User: My target is a cupin from Chloroflexota, possibly one domain of a larger protein. What site does my 86-residue minibinder cover?

Target: MPRGDEPLGEVATDVLFENDKVKIWNLIVNPGETSDWHMHGRDYVTIVVEGAGLKVEFDDGRVEDSPSSVGTYRYHGEHQIHRVHNDRETRYVNVLVELKES

Starting binder: EEEEEEEEEKLEEELEIVKEILPLIKFLLKGLKPYKKDLEERIKNGEDARKNKKRLKKIDRAIETVEEVIEMKEEEVEELEEELAQ

Backbone model:
């Protein structure tokens, strides 16, 4: 289902560190939880700390399954409005670094 | 005195927070370093070399910055532990 007019939220849960080069976040998505709609304005890298993956829903209503395990890493260079949903029975946790321009 | 106990409690809380955050930040290197190696191999094999060289520069900077952040946080832990030991 396409997004519609819902406002954008933050890209993750907690800011762990920020300077002029990077912004580091912790993302926590509990079982059954869906994040706010968000868009990363920067390239970023995620690495999974806990969990088995998320469903990723895009602005146009497309849904992709994104399975993962502890240590899975991904570079994100395309910036689309999306939200994530944890349809698994265990908590999903990742850490991510947003790469600021220099 | 009561103010000194409150300040010590705040320092202990700050120390606990940094100790919880530091492993998460260290976990970033477990993703960044293998990805850097993958980019280097793809570039060597001629796979999307221009795009992957641009990404490699960003990843190198990220690794360097994350390592600096880790060092800074480790120094913060040492400073807090020294303050609490006084």
């Amino acid at each position: 289902m396409p997004r519609g007019d819902e406002p954008l939220g933050e890209v993750a849960t907690d800011v762990l560190f920020e300077n002029d080069k990077v912004k580091i976040w912790n993302l926590i998505v509990n079982p059954g939880e869906t994040s706010d709609w968000h868009m990363h304005g920067r390239d970023y890298v995620t690495i999974v700390v806990e969990g088995a993956g998320l469903k990723v829903e895009f602005d146009d209503g497309r849904v992709e399954d994104s399975p993962s395990s502890v240590g899975t890493y991904r570079y994100h260079g395309e910036h689309q409005i999306h939200r994530v949903h944890n349809d698994r029975e265990t908590r999903y946790v990742n850490v991510l670094v947003e790469l600021k321009e220099s | 005195e009561e103010e000194e106990e409150e300040e010590e409690e705040k320092l202990e809380e700050e120390l606990e927070i940094v100790k919880e955050i530091l492993p998460l930040i260290k976990f970033l290197l477990k993703g960044l370093k293998p990805y850097k190696k993958d980019l280097e191999e793809r570039i060597k094999n001629g796979e999307d070399a221009r795009k992957n060289k641009k990404r490699l520069k960003k990843i190198d900077r990220a690794i360097e910055t994350v390592e600096e952040v880790i060092e800074m946080k480790e120094e913060e832990v040492e400073e807090l532990e020294e303050e609490l030991a006084q």

Expert: It covers a largely hydrophobic face of the target's strands. The binder's first helix lies against target residues including Leu16, Ile47, Val49, Tyr73 and Val95, while its second meets Phe17, Val22, Asp43 and Tyr75. All structures and binding effects here are computed predictions, not measurements. Each variant is compared with the working design, the best so far.

User: Binder Ile59, in the second helix, rests against target Tyr75. Is I59V predicted to strengthen or weaken binding?

Expert: Predicted to weaken it. Valine only grazes target Tyr75 and Leu99. Being one carbon smaller, it probably falls short of the ring that isoleucine reaches.

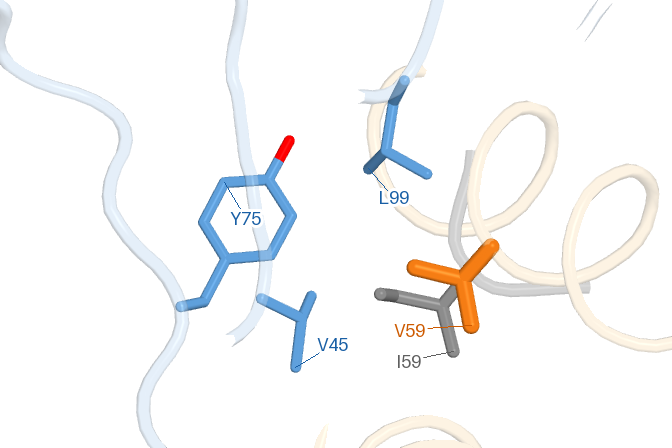
I59V beside target Val45, Tyr75 and Leu99, with the old side chain gray, the new one orange and target residues blue. Here and below, any dashes link polar atoms that lie close in one sampled model; a bond that most other predictions lack is treated as absent in the text.

User: I'm considering ordering I21V+L28Y+K58A+A62R. Binder Ile21 touches target Leu16, and binder Leu28 sits among target Ile24, Val95, Leu96 and Val97. Binder Lys58 forms a salt bridge with target Asp43, and binder Ala62 brushes target Leu99. Does the variant bind better or worse?

Expert: Much worse in the prediction, with no reliable placement on the target. Tyrosine may crowd a hydrophobic patch, and alanine cannot keep the salt bridge, but no single change can be blamed.

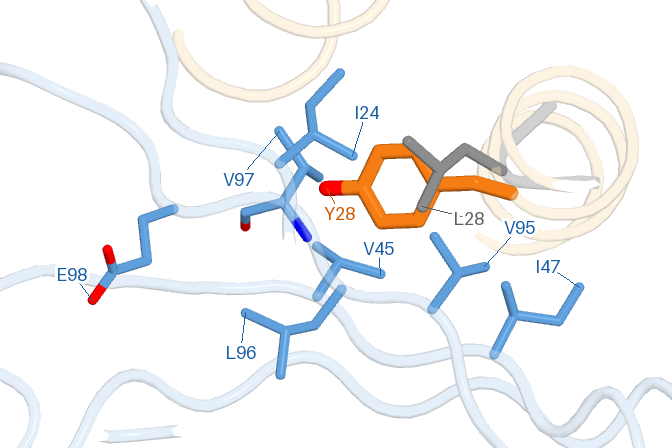
L28Y overlaid on the earlier pose, with target Ile24, Val45, Ile47 and Val95 through Glu98.

User: Binder Lys30 skims target Ile47 and Tyr73, and binder Tyr35 lies against target Tyr73 and Tyr75. Is the interaction likely to be reinforced by K30L+Y35Q+K58E+A62I, which also replaces that bridging lysine and small alanine?

Expert: No, likely severely undermined. The model finds no convincing arrangement. Glutamate could repel target Asp43, and glutamine gives up an aromatic ring, though the four effects cannot be separated.

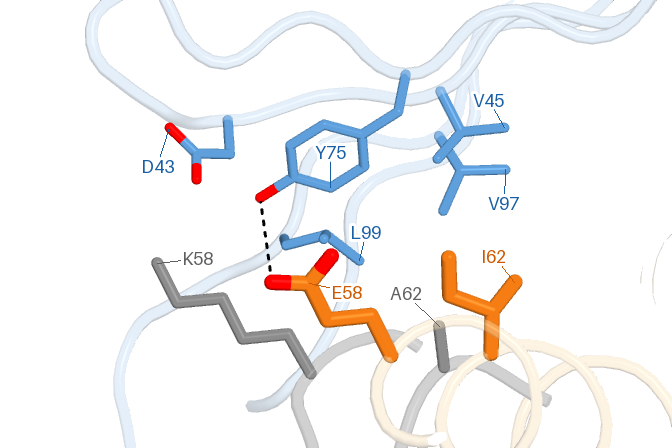
K58E and A62I with target Asp43, Val45, Tyr75, Val97 and Leu99.

User: Binder Lys73, in the second helix, has no lasting target contact. What would you expect from K73I?

Expert: Expect much weaker binding, with the binder's position uncertain. The contacts do not explain this loss.

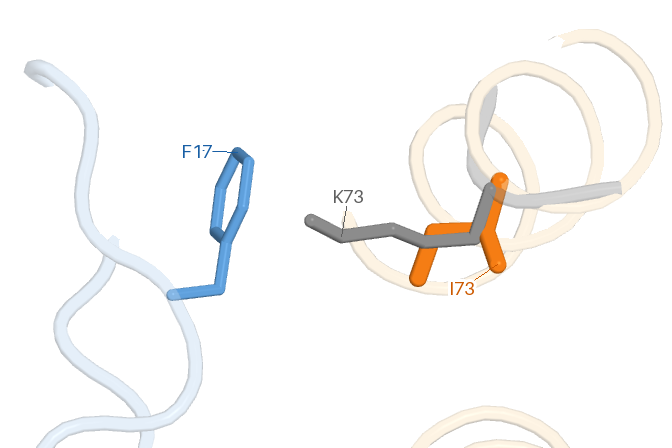
K73I overlaid on the earlier pose, near target Phe17.

User: Binder Arg55, in the same helix, leans on target Tyr75. Is R55A predicted to strengthen or weaken binding?

Expert: Predicted to weaken it. Alanine keeps no consistent contact. Arginine's long chain and flat charged end can lie along an aromatic ring, and a methyl group probably cannot replace that surface.

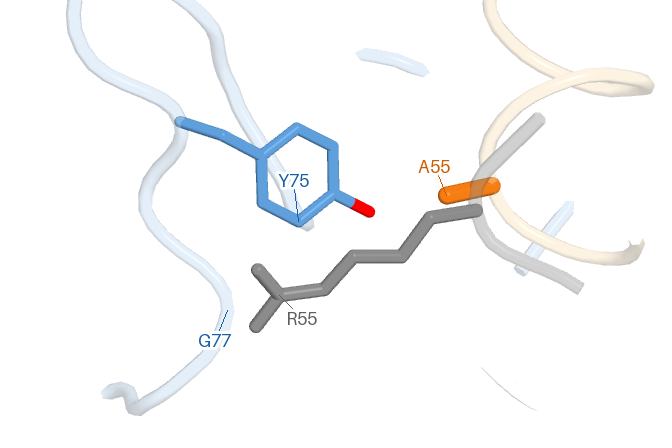
R55A with target Tyr75 and Gly77.

User: K73W puts tryptophan in place of binder Lys73, which lacks a regular partner. Would it bind better or worse than the working design?

Expert: Worse; predicted binding drops sharply, and no dependable pose emerges. Two different hydrophobic replacements fare badly, suggesting a preference for a polar or charged residue here, though the contacts offer no mechanism.

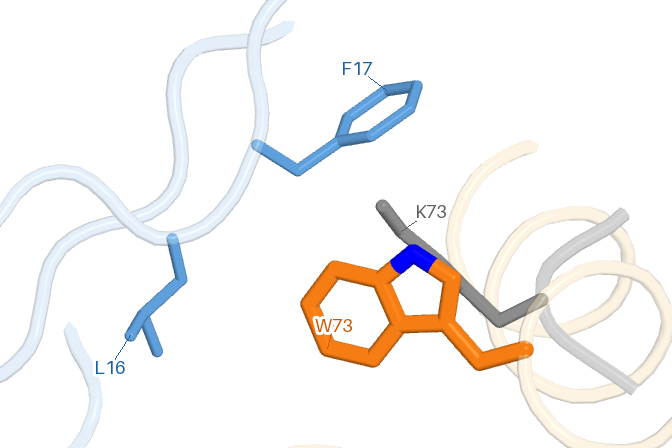
K73W with target Leu16 and Phe17.

User: Binder Leu24, in the first helix, touches target Leu16 and Val49. Is L24I likely to reinforce the interaction?

Expert: No, likely greatly undermined. The complex cannot be modeled with confidence. Isoleucine matches leucine in size but branches next to the backbone, which may fit this helical position poorly.

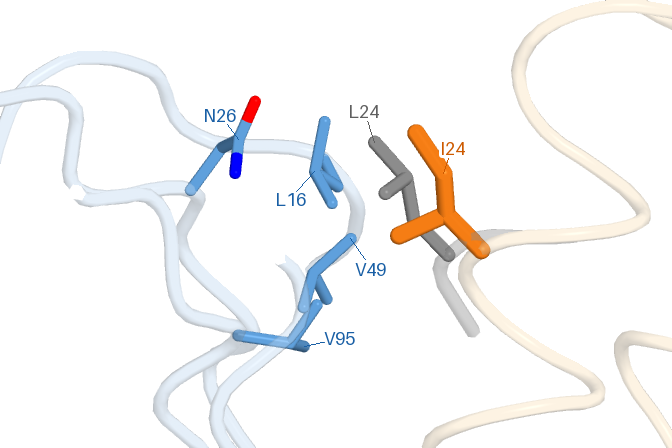
L24I with target Leu16, Asn26, Val49 and Val95.

User: What would you expect from A62D, where the binder's second-helix alanine just reaches target Leu99?

Expert: Expect far weaker binding, with no trustworthy pose. Aspartate probably brings a charge into a tight, oily spot, where shedding water is costly.

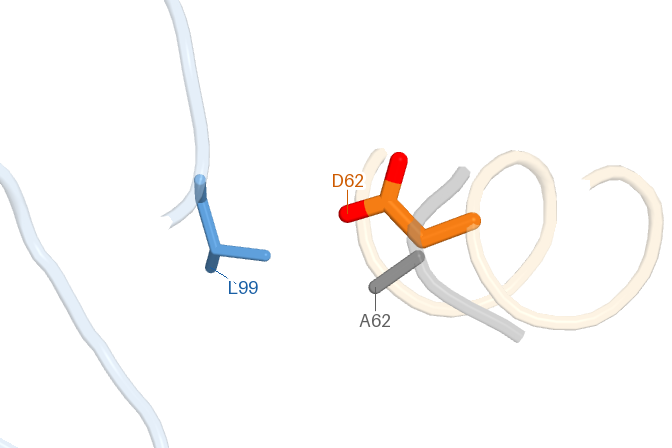
A62D overlaid on the earlier pose, beside target Leu99.

User: I21F+L24V+F27M+G31E alters the first helix. Binder Ile21 and Leu24 share target Leu16, binder Phe27 covers target Ile47, Val49 and Val70, and binder Gly31 lightly meets target Ile47 and Tyr73. Is it predicted to strengthen or weaken binding?

Expert: Predicted to weaken it greatly, leaving no clear binding position. Valine branches near the backbone, and glutamate adds bulk and charge where there is no side chain. Either could contribute, but neither is isolated.

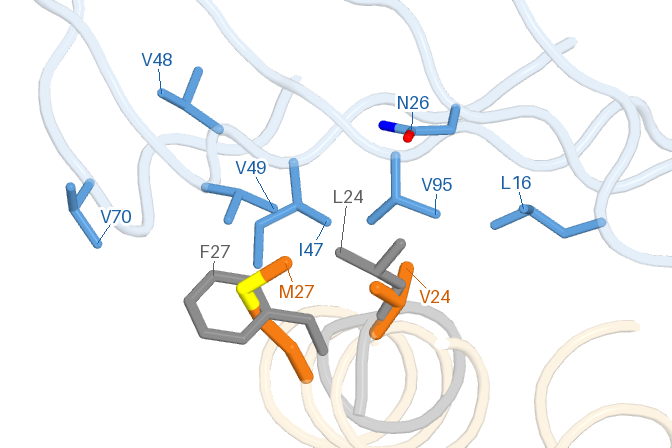
F27M and L24V overlaid on the earlier pose, with target residues including Leu16, Ile47, Val49 and Val70.

User: Suppose I order L28M, replacing the binder leucine nestled against target Ile24, Val95, Leu96 and Val97. Is binding better or worse?

Expert: Worse; predicted binding falls steeply. Methionine keeps target Val95, Leu96 and Val97 but trades Ile24 for Ile47. Binder Leu24 gains target Val95, and binder Arg61 gains target Ser102. Those contacts hardly explain so large a drop; perhaps leucine fills the hollow better than flexible methionine.

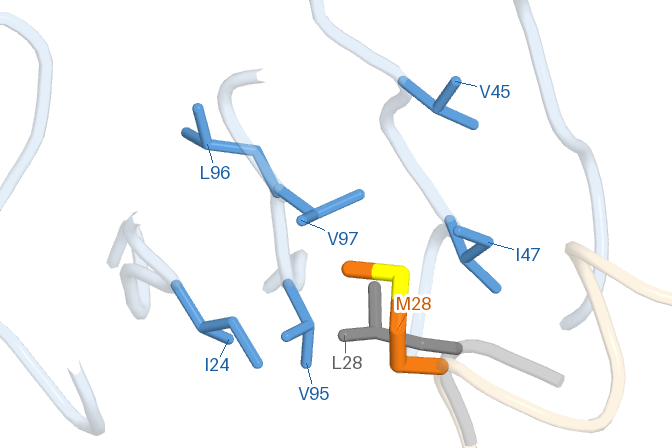
L28M with target Ile24, Val45, Ile47, Val95, Leu96 and Val97.

User: Is the interaction likely to be reinforced by F27Y+G31R+R61Q+M72L? Binder Phe27 and Gly31 face target Ile47 and its neighbors, binder Arg61 grazes target Lys21, Glu101 and Ser102, and binder Met72 rests on target Phe17.

Expert: No, likely badly undermined, with no credible docking. Arginine may not fit where glycine approaches the target, but this result cannot judge each change individually.

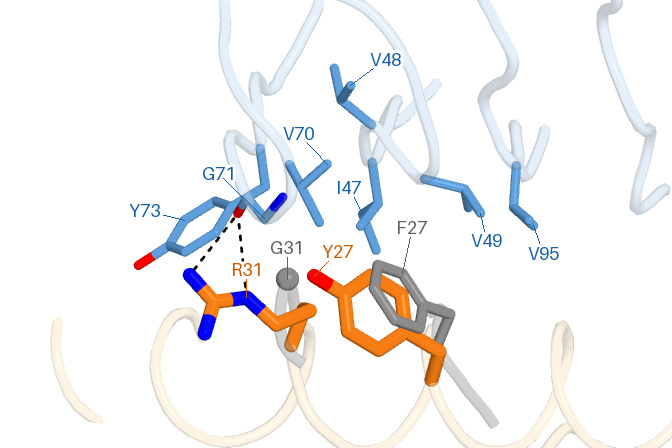
F27Y and G31R with target Ile47, Val48, Val49, Val70, Gly71, Tyr73 and Val95.

User: The working design is still the starting sequence, with binder Leu24 against target Leu16 and Val49. What would you expect from L24Q?

Expert: Expect stronger binding, probably, so this becomes the working design. Binder Gln24 keeps target Leu16, gives up Val49 and hydrogen-bonds to target Asn26. Binder Tyr35 gains target Val45, while binder Pro34 loosens from target Tyr73. Glutamine likely suits this spot because its stem, unbranched unlike isoleucine's, still packs while its amide finds a polar partner.

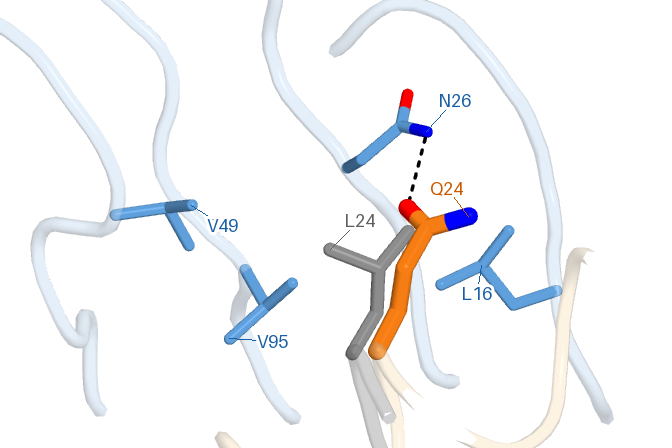
L24Q with target Leu16, Asn26, Val49 and Val95.

User: Binder Pro34, in the first helix, now only brushes target Tyr73. Is P34L predicted to strengthen or weaken binding?

Expert: Predicted to strengthen it, and it joins L24Q in the working design. Leucine settles against target Tyr73. Binder Gln24 gains target Val95 and binder Leu28 picks up target Ile47 and Leu96, although binder Tyr35 loses target Val45. Leucine probably offers the ring more surface, and removing proline may make the helix more regular.

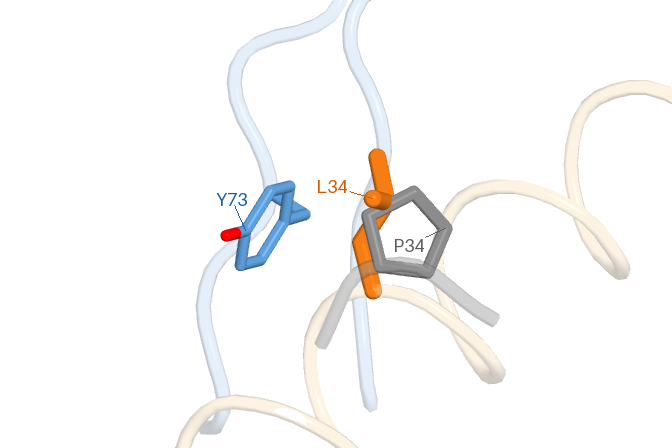
P34L beside target Tyr73.

User: Binder Glu6, early in the first helix, makes no sustained target contact. If I order E6R, does it bind better or worse?

Expert: Neither; predicted binding is about the same, and the working design keeps Glu6. Arginine finds no partner either, so the position is probably too distant for charge reversal to matter.

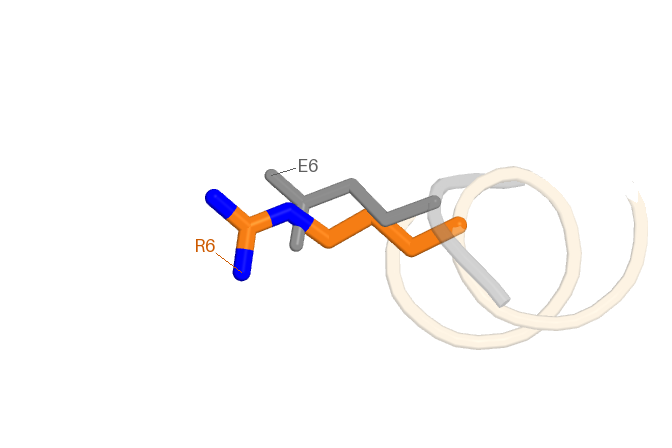
E6R, with no target residue close enough to draw.

User: Binder Phe27 now contacts target Ile47, Val49 and Gly71. In the second helix, binder Ile59 meets target Tyr75, binder Arg61 has no stable partner, and binder Thr65 touches target Val22. Is F27Y+I59V+R61N+T65Y likely to reinforce the interaction?

Expert: Yes, likely reinforced, and all four changes enter the working design. Binder Tyr27 lies against target Ile47, Val48, Val49 and Val95 and hydrogen-bonds to the backbone of target Val48 and Gly71. Binder Tyr65 covers target Lys21 and Val22 and hydrogen-bonds to target Glu101. Binder Val59 and Asn61 make no persistent contact.

Elsewhere, binder Tyr35 regains target Val45 and binder Lys73 reaches target Phe17. Binder Gln24 loses target Val95, binder Leu28 loses target Ile47, and binder Lys58 loses a salt bridge to target Glu101.

The tyrosines plausibly help by combining ring packing with hydrogen bonding, but neither is tried alone. I59V by itself is unfavorable, and F27Y also appears in a losing combination, so a group's outcome need not hold for each member.

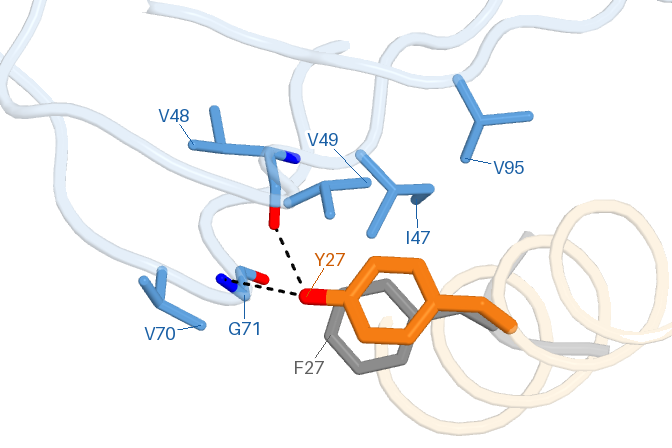
F27Y with target Ile47, Val48, Val49, Val70, Gly71 and Val95.

User: Binder Val66, in the second helix, only skims target Ile24. What would you expect from V66A?

Expert: Expect much weaker binding, so valine stays. Alanine has no regular target contact. Binder Tyr27 loses target Val95, binder Tyr65 loses its hydrogen bond to target Glu101, and binder Lys73 leaves target Phe17. These scattered losses suggest that valine braces the helices, positioning other side chains.

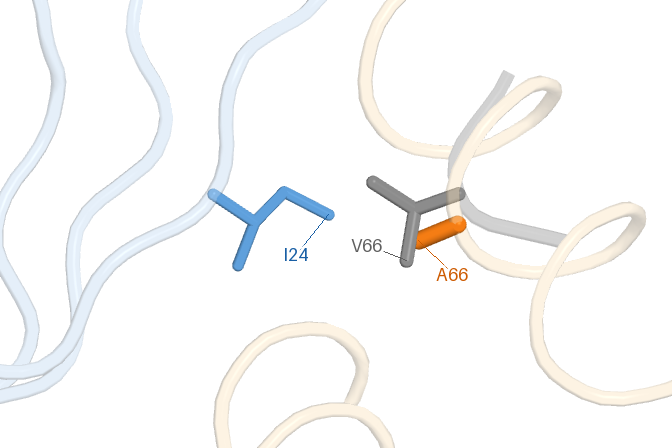
V66A near target Ile24.

User: Which design is best overall, and what does this target want from a binder?

Expert: The best carries L24Q+F27Y+P34L+I59V+R61N+T65Y. It is predicted to bind far better than the start, with a confidently modeled interface.

Final binder: EEEEEEEEEKLEEELEIVKEILPQIKYLLKGLKLYKKDLEERIKNGEDARKNKKRLKKVDNAIEYVEEVIEMKEEEVEELEEELAQ

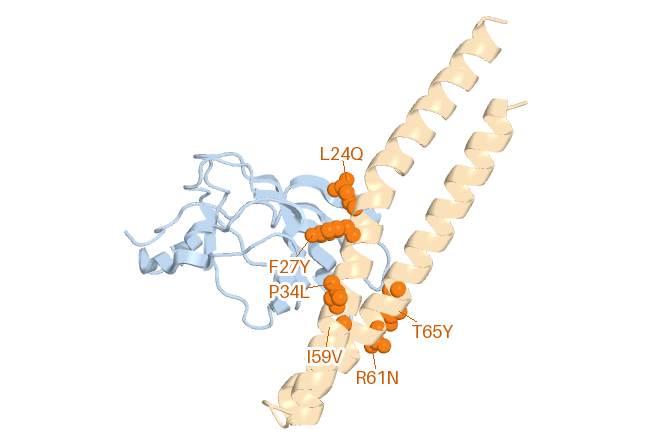
The whole final complex, with the target pale blue, the binder pale orange and side chains that differ from the start as orange spheres.

The predictions favor a hydrophobic center with well-placed polar groups around it. On the binder's first helix, that means Ile21 against target Leu16, Ile25 and Leu28 against target Ile24, and Leu28 and Leu32 against target Val97. Binder Gln24 adds an amide for target Asn26, and binder Tyr27 a hydroxyl for the target backbone. Binder Leu34, Tyr35 and the hydrogen-bonding Asp38 gather around target Tyr73.

On the second helix, they favor the binder's long, positive Arg55 and Lys58 along target Tyr75, with the lysine pairing with target Asp43. Binder Tyr65 reaches target Glu101, and binder Val69, Met72 and Lys73 cover target Phe17.

Single changes argue against binder isoleucine at 24, methionine at 28, aspartate at 62, hydrophobic residues at 73, and trimming Arg55, Val66 or, on its own, Ile59. Large charged residues at binder position 31 are suspect, though seen only in combinations. The predictions also favor caution at the interface's edge, where even a residue with little target contact can be costly to replace.